The target was a pectinesterase inhibitor domain-containing protein from Lupinus.

Target sequence: MFFISILVYPSFTLNNKLVDDVCAKTSDYSFCIKSLYSDSRTATADRVVLAYVALDLAYLDATNTSEYIEKLIGQTTSPGDRANLEDCAADYEKAESKLAIAHNDLDSETYNALADYASNASLAVEHCQGIIKGTYPKLHSRNHDFKGLCEIFIVVSKLFI

Starting binder: SPEFVEELIREAEEIQRYLFSRYQPVEESGNEDLPKLLRKAMRLAHKLLFKLWQYRRGRGSFTEEELREEFRELVEAFREFLEALEEEED

Structure prediction before any mutation:
Amino acid sequence: MFFISILVYPSFTLNNKLVDDVCAKTSDYSFCIKSLYSDSRTATADRVVLAYVALDLAYLDATNTSEYIEKLIGQTTSPGDRANLEDCAADYEKAESKLAIAHNDLDSETYNALADYASNASLAVEHCQGIIKGTYPKLHSRNHDFKGLCEIFIVVSKLFI
Amino acid sequence: SPEFVEELIREAEEIQRYLFSRYQPVEESGNEDLPKLLRKAMRLAHKLLFKLWQYRRGRGSFTEEELREEFRELVEAFREFLEALEEEED
């Protein structure tokens, strides 16, 4: 089966050794592989392109979850739940801001703070995770995935130091 | 306006998808100029897309006029690539 899948998709390759090295350093190799190869640039990426891929994935995931949180806010009738979801919205706004700064730093070929920005973005979402606990299982899952994407970018960012 | 931003995103993504589809044939051609034109257009497409994503979120200090000008620059780089690609295939 795996053999046949490779033959069916000749223009798509999962053999970028840099990606294998990066994903081996993350806490979830399978998630890292699936995430990075969801972007068509990954197959031929050097460390710079891969940094942009990982960062773009995290940034877009954050913006999508921000929109999901706004939908939940519009649906909730509990003042306590609404306050918690509004705190989560602020957490994602902070995460988006940190990742945008990291993107500007990549554009400027400035690499020393990239991991810190992504760590701060991940910590902001960890705050949301603690607030909602088990109340919103889909948001809990999205928060977990976002932190995983931040981890991938952090590992990639260390290739520059 | 939201319609402006989404239209530019769709068009820039379409250009990016086309450029990516040409990456391997361009590399296999052995032409030394085509990869440079392709990379320039790819770089401009990604730079514009990230600005559009920020603008959609109400971030960044970009005007619609500036984003339209960057889109025009992308289109010019794309046209230059397409013209060079047509000459190679002739």

All structures here were modelled, and all binding effects were predicted from those models rather than measured.

## Mutant 1

Together, F20D, Q24F, F50E and R59K were predicted to destabilize the complex. In the starting binder, Phe20 lay against target Ser40 and Arg41, Phe50 against Tyr59, Ala100 and His103, and Arg59 paired with Glu93. Gln24 had no steady partner. The mutant could not be placed reliably, perhaps because two packing rings had become acids, which are costly to bury.

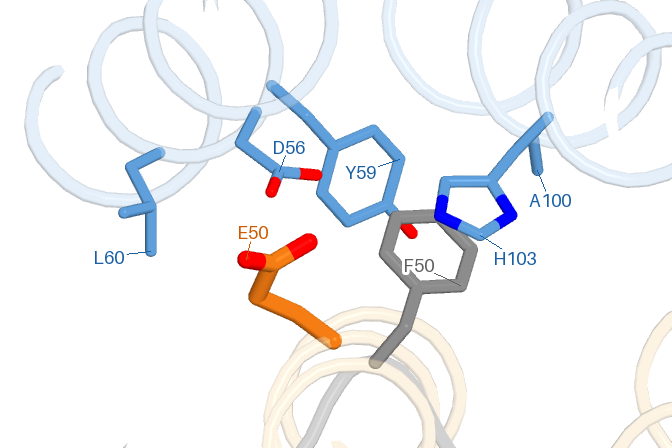
F50E near target Tyr59, Ala100 and His103, with the old side chain gray, the new one orange and target residues blue. Throughout, dashed lines are the polar contacts of just the one model drawn; the discussion ignores those that don't recur across predictions.

## Mutant 2

With F50L, R56F and R57L, predicted engagement with the target remained about steady. The binder docked differently, though. Leu50 only grazed target Asp39 and Leu60, and Phe56 lacked a steady contact. Leu57 lay on Ser40, whereas Arg57 had packed on Thr63, hydrogen-bonded to Ser66 and paired with Glu96. The starting design remained the incumbent.

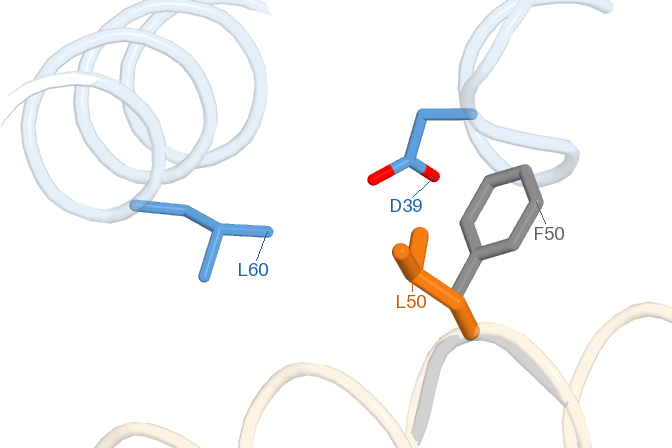
F50L near target Asp39 and Leu60, with the old binder overlaid on the new pose.

## Mutant 3

The predicted change in binding for Y18E and H46F was a large increase, making this the new incumbent. Binder His46 had hydrogen-bonded to target Arg41 and Asp56 and packed against Tyr52, Asp56 and His103. Phe46 simply packed on Arg41 and Tyr52, suggesting that a nonpolar ring suited the site better than a hydrogen-bonding one.

Elsewhere, binder Gln16 gained a hydrogen bond to target Arg41, and binder Arg43 bonded to the Leu106 backbone and packed on Glu109. Binder Arg57 lost its Ser66 bond. Position 18 made no steady contact either way, so H46F was the likelier cause, though it was not isolated.

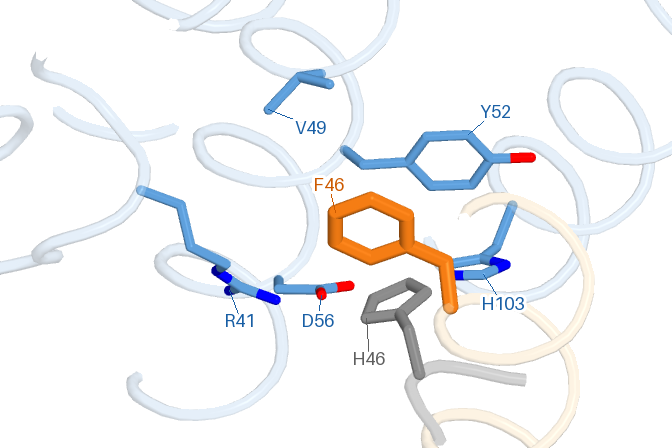
H46F among target Arg41, Val49, Tyr52, Asp56 and His103.

## Mutant 4

Carrying F20Y, F46A, K47A and Q54L, the design was predicted to bind far more weakly than the incumbent. No dependable pose emerged. Alanine could hardly replace binder Phe46 against target Arg41 and Tyr52, or Lys47 against Asp107, so lost packing was a plausible cause. Phe20 had also touched Arg41, while Gln54 had been marginal.

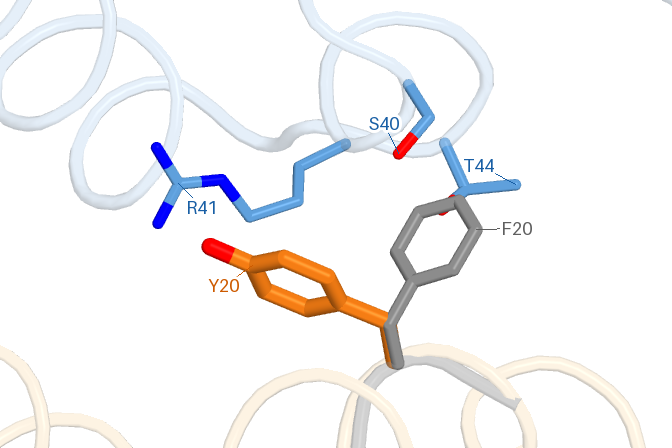
F20Y near target Ser40, Arg41 and Thr44, with the mutant overlaid on the earlier pose.

## Mutant 5

F20L, Q54A, R57Q and R59M strongly destabilized the modelled complex. The binder adopted another pose, with Leu20 on target Ala100 and His103 and its backbone bonded to Asn104. Gln57 and Met59 lay on Ser40, and Ala54 brushed it. Neutral glutamine could not keep binder Arg57's salt bridge to Glu96, which may have helped orient the helix.

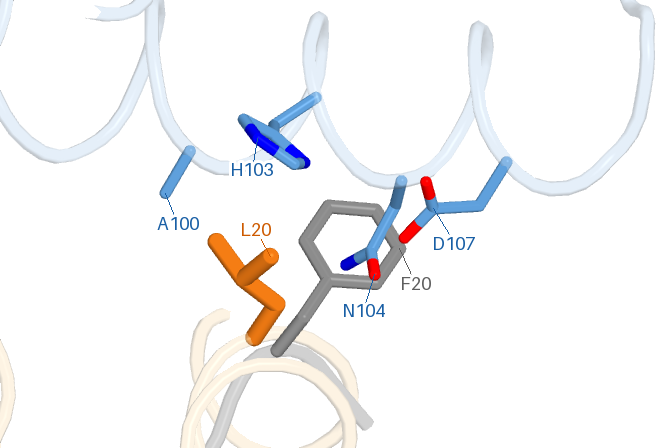
F20L near target Ala100, His103 and Asn104, with the old binder overlaid on the new pose.

## Mutant 6

Predicted engagement faded sharply with Q16G, Y23H, F46H and F50Y. Binder Gly16 lacked the side chain that had bonded to target Arg41. In a different pose, His23 sat by target Tyr59 instead of Val49, His46 lay on Asp56, Tyr59 and Leu60, and Tyr50 packed only on Leu60. Making both central phenylalanines more polar may have undermined the earlier arrangement.

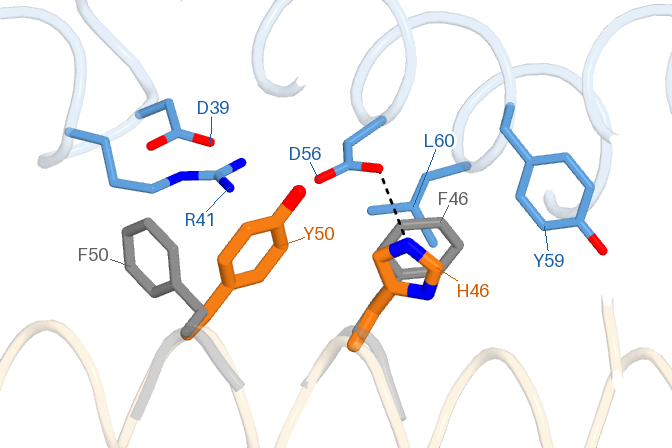
F46H and F50Y near target Asp56, Tyr59 and Leu60, with the old binder overlaid on the new pose.

## Mutant 7

For Y23W, F46W and F50M, the computed change in binding was a large decrease. The binder slid, and Trp46 took over Phe50's site on target Tyr59, Ala100 and His103, leaving Met50 only Tyr59. Tryptophan may have been too bulky for the original position. Binder Trp23 bonded to target Asp46 and Arg57 reached Glu67, but Gln16 lost its bond to Arg41, and Arg43 lost Leu106 and Glu109.

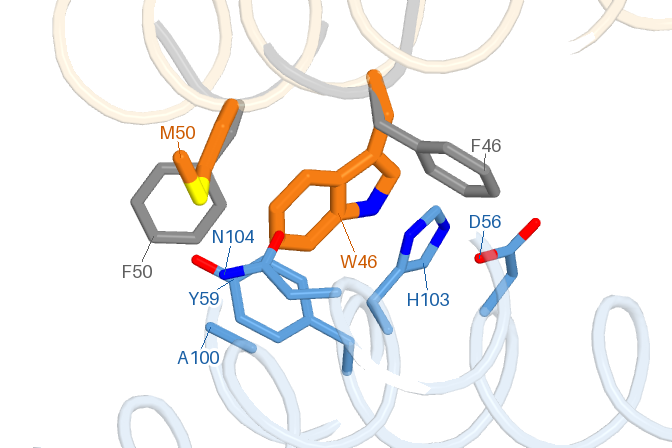
F46W and F50M near target Tyr59, Ala100 and His103, with the old binder overlaid on the new pose.

## Mutant 8

Carrying Y23H, P35A and Q54R, the design was a stronger predicted binder and became the incumbent. Binder Gln54 had hardly reached target Tyr59 and Ala100, whereas the longer Arg54 packed on both and hydrogen-bonded to Tyr59. His23 made lighter contact than Tyr23 had with Val49, and binder Glu27 came near the like-charged target Asp46. Ala35 had no steady contact but may have favored the helix more than proline. Arg54 offered the clearest explanation, though it was not tested alone.

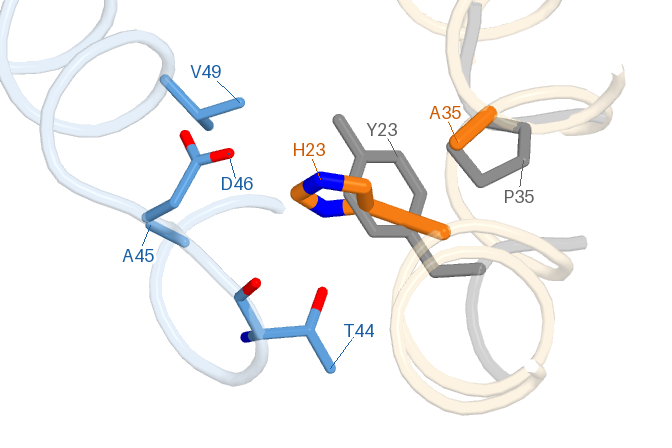
Y23H and P35A, with target Thr44, Asp46 and Val49.

## Mutant 9

M42V and F50Q were predicted to destabilize the complex greatly. The pose changed, and binder Gln50 kept target Tyr59 but lost Ala100 and His103. Position 42 stayed marginal, skimming Val49 before and Tyr52, His103 and Asp107 afterwards. A flexible polar amide was probably a poor substitute for a flat hydrophobic ring.

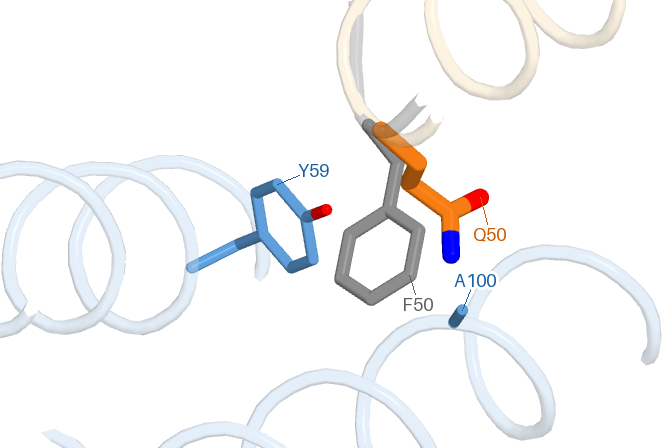
F50Q near target Tyr59 and Ala100, with the old binder overlaid on the new pose.

## Mutant 10

The Q24E, R43K and W53R mutant's predicted engagement faded. Binder Trp53 had covered target Asp56, Tyr59 and Leu60, but Arg53 only brushed Asp56, despite their opposite charges. Lys43 traded hydrogen bonds to target Tyr52 and the Leu106 backbone for a salt bridge to Glu109, and position 24 stayed on Thr44. Losing the tryptophan's broad face seemed the likeliest cost.

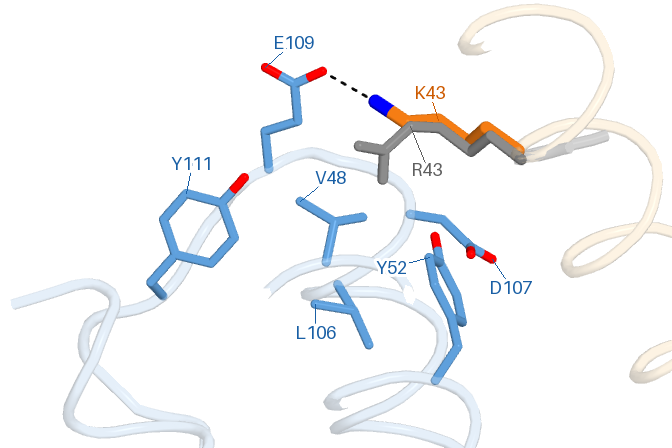
R43K near target Tyr52, Leu106, Asp107 and Glu109.

## Mutant 11

The predicted effect of Q24L, F50W and W53Q was a large drop in binding. Binder Leu24 still touched target Thr44, and Trp50 kept Tyr59, Ala100 and His103. Gln53, however, held none of Trp53's contacts. That again suggested a need for a large ring at 53, although Trp50 could have contributed.

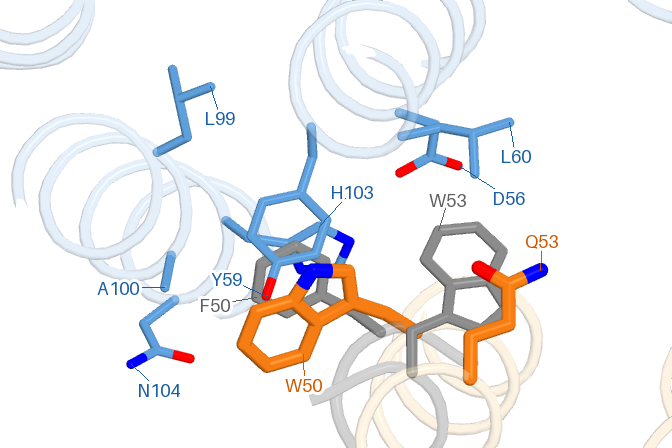
F50W and W53Q near target Asp56, Tyr59, Leu60, Ala100 and His103.

## Mutant 12

With K47A and F50L, the design was expected to bind much more weakly than the incumbent. Binder Ala47 no longer reached target Asp107, and Leu50 retained only Tyr59. The pose shifted, bringing binder Phe20 and Met42 onto Tyr52 and His23 onto Val48, while Phe46 left Arg41 and Arg43 stopped packing on Glu109. The smaller side chains apparently could not hold this helix in place, although Leu50 had been tolerated in mutant 2, in another pose and against a weaker predicted incumbent.

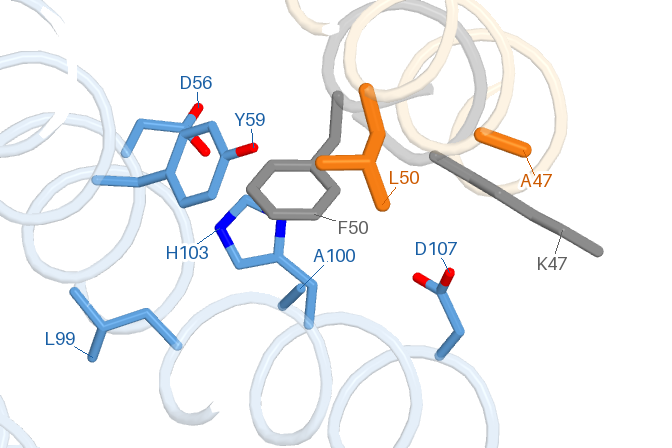
F50L and K47A near target Tyr59, Ala100, His103 and Asp107.

## Mutant 13

F4W, L38R, R43K and R59K stabilized the modelled complex, and this mutant became the incumbent. Binder Lys43 gave up the arginine's bonds to target Tyr52 and Leu106, but packed on Asp107, bonded to its backbone and formed a salt bridge with Glu109. In the binder's loop, Lys59 paired with target Glu93, which Arg59 had only grazed. Positions 4 and 38 had no steady contacts.

Binder His23 settled on target Thr44, and the unfavorable approach of Glu27 to Asp46 disappeared. Those changes and the new charge pairs plausibly outweighed losing binder Arg54's bond to Tyr59 and a salt bridge from Arg57 to Glu67. Both lysines had also appeared in unsuccessful mutants, so neither guaranteed a gain.

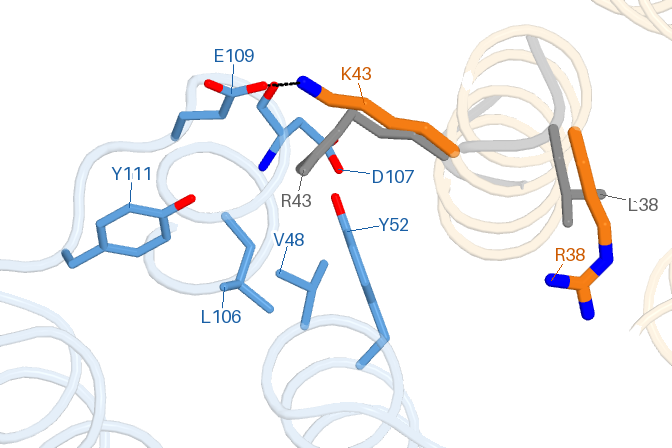
R43K and L38R, with target Tyr52, Leu106, Asp107 and Glu109.

## Mutant 14

With Q16R, F20Y, K47M and R57Q, predicted engagement fell steeply. Binder Gln16 had hydrogen-bonded to target Arg41, but Arg16 brought a like charge close to it, possibly offsetting a new salt bridge to Asp56. The binder docked differently, with Tyr20 on target Tyr59, Ala100 and His103. Met47 lost Asp107, and Gln57 lay on Ser40, without the Glu96 pairing.

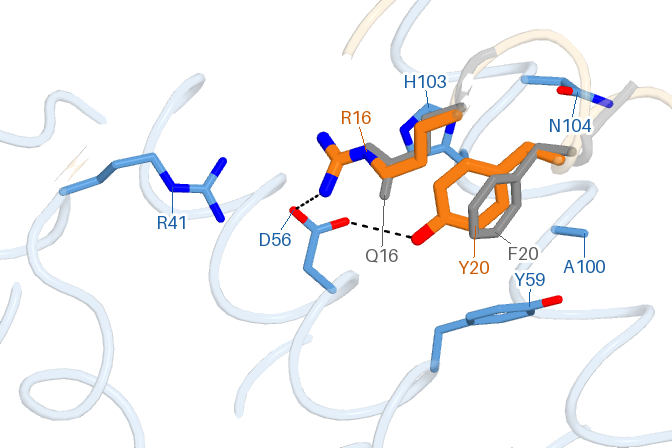
F20Y and Q16R near target Arg41, Asp56 and Tyr59, with the old binder overlaid on the new pose.

## Mutant 15

The computed change for Q16V, F20D and F50Y was a large loss of binding. The model found no trustworthy placement. Valine at binder position 16 could not hydrogen-bond through its side chain to target Arg41, and aspartate at 20 offered little surface for Val49. Tyr50 added a hydroxyl that may have been hard to accommodate. Any of these could have mattered.

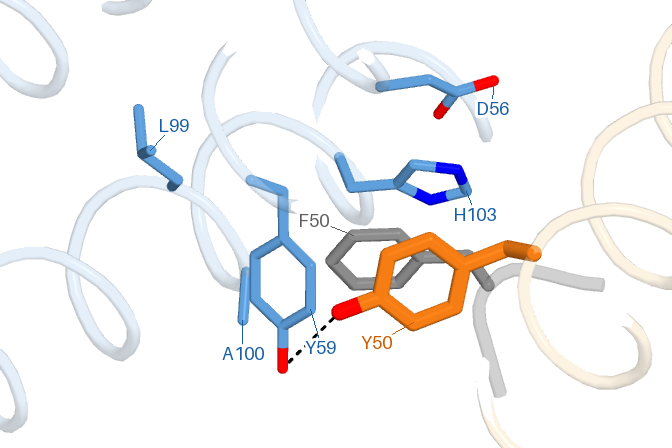
F50Y near target Asp56, Tyr59, Ala100 and His103.

## Mutant 16

Carrying F20Y, R57K and K59R, the design was a far weaker predicted binder than the incumbent. Binder Tyr20 kept target Arg41 and Val49, and Arg59 kept the Glu93 salt bridge. Lys57, however, paired with Glu67 instead of Glu96 and left Thr63, while binder Trp53 lost Tyr59. Charge alone seemed insufficient at 57, though these modest differences did not fully explain the size of the drop.

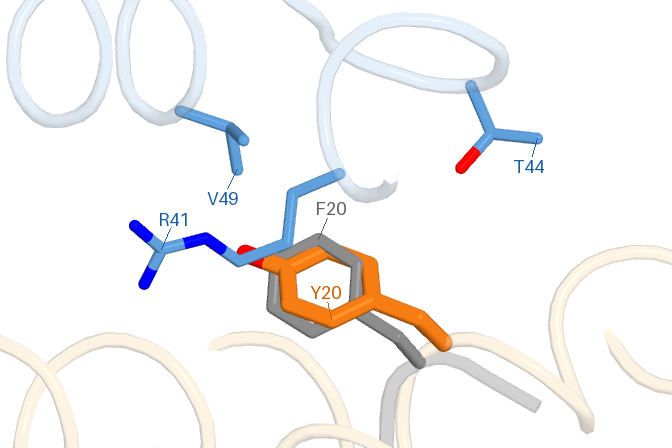
F20Y near target Arg41, Thr44 and Val49.

## Mutant 17

F20L, F50L and R57K were predicted to destabilize the complex severely. Binder Leu20 lost target Val49 and Leu50 lost Ala100, consistent with leucine covering less surface than phenylalanine. Lys57 again turned to Glu67, and Trp53 again left Tyr59. Binder Arg54 regained its Tyr59 hydrogen bond and Lys59 switched from Glu93 to Glu96, apparently without compensating.

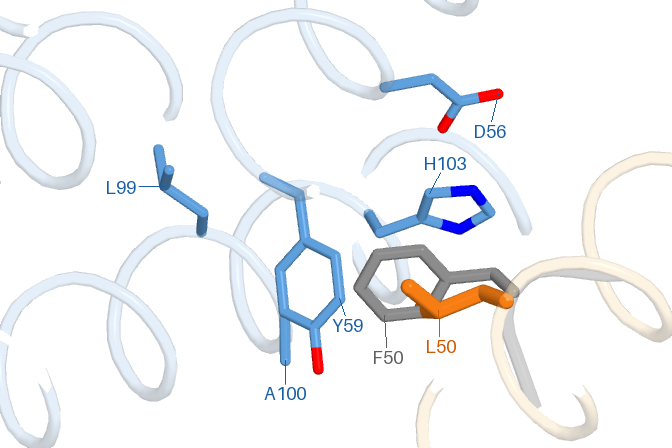
F50L near target Tyr59, Leu99, Ala100 and His103.

## Mutant 18

The H23N and F50W mutant's predicted engagement faded greatly. Both new binder residues kept their partners, Asn23 on target Thr44 and Trp50 on Tyr59, Ala100 and His103. The losses came elsewhere: binder Gln16's bond to Arg41, Lys43's salt bridge to Glu109 and Lys47's packing on Asp107. The larger ring may have nudged the binder outward, but Asn23 could not be excluded.

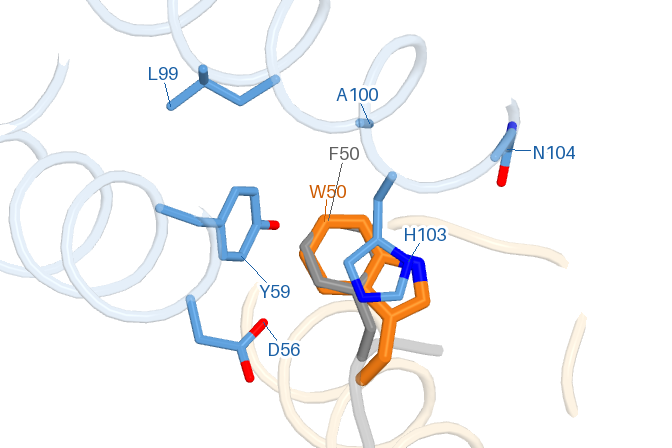
F50W near target Tyr59, Ala100, His103 and Asn104.

## What the predictions favored

Mutant 13 was the best overall, with a confidently modelled interface and far better predicted binding than the start. It carried F4W, Y18E, Y23H, P35A, L38R, R43K, H46F, Q54R and R59K.

Final binder: SPEWVEELIREAEEIQRELFSRHQPVEESGNEDLAKLRRKAMKLAFKLLFKLWRYRRGKGSFTEEELREEFRELVEAFREFLEALEEEED

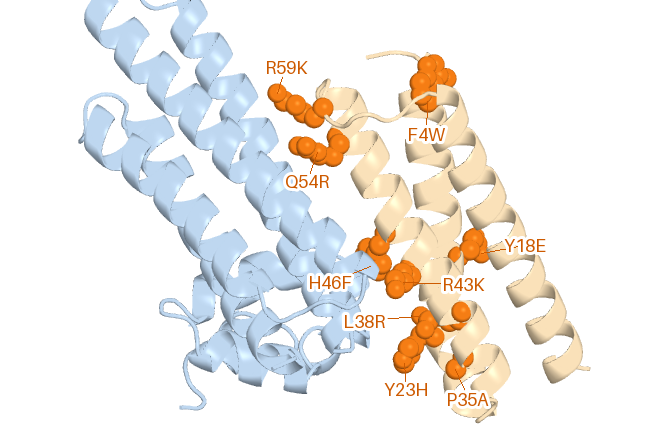
The final complex, with the target pale blue, the binder pale orange and side chains that differ from the start as orange spheres.

Every mutant combined mutations, so the preferences at single positions remained inferences. The predictions favored an aromatic core on the binder's second helix: Phe46 on target Arg41, Val49 and Tyr52, Phe50 on Tyr59, Ala100 and His103, and Trp53 on Asp56, Tyr59 and Leu60. From the first helix, they favored Phe20 on Arg41 and Val49, a neutral hydrogen-bonding Gln16 beside Arg41, and His23 on Thr44.

Around that core, they favored long, positive side chains. Binder Lys43 and Lys47 met target Asp107, with Lys43 also pairing with Glu109. Arg54 lay on Tyr59 and Ala100, Arg57 reached Thr63 and Glu96, and Lys59 paired with Glu93.

The changes to avoid were making the core rings smaller or more polar, enlarging binder positions 46 or 50 to tryptophan, placing a positive charge at 16 beside target Arg41, and replacing binder Lys47 or Arg57, the latter even with lysine.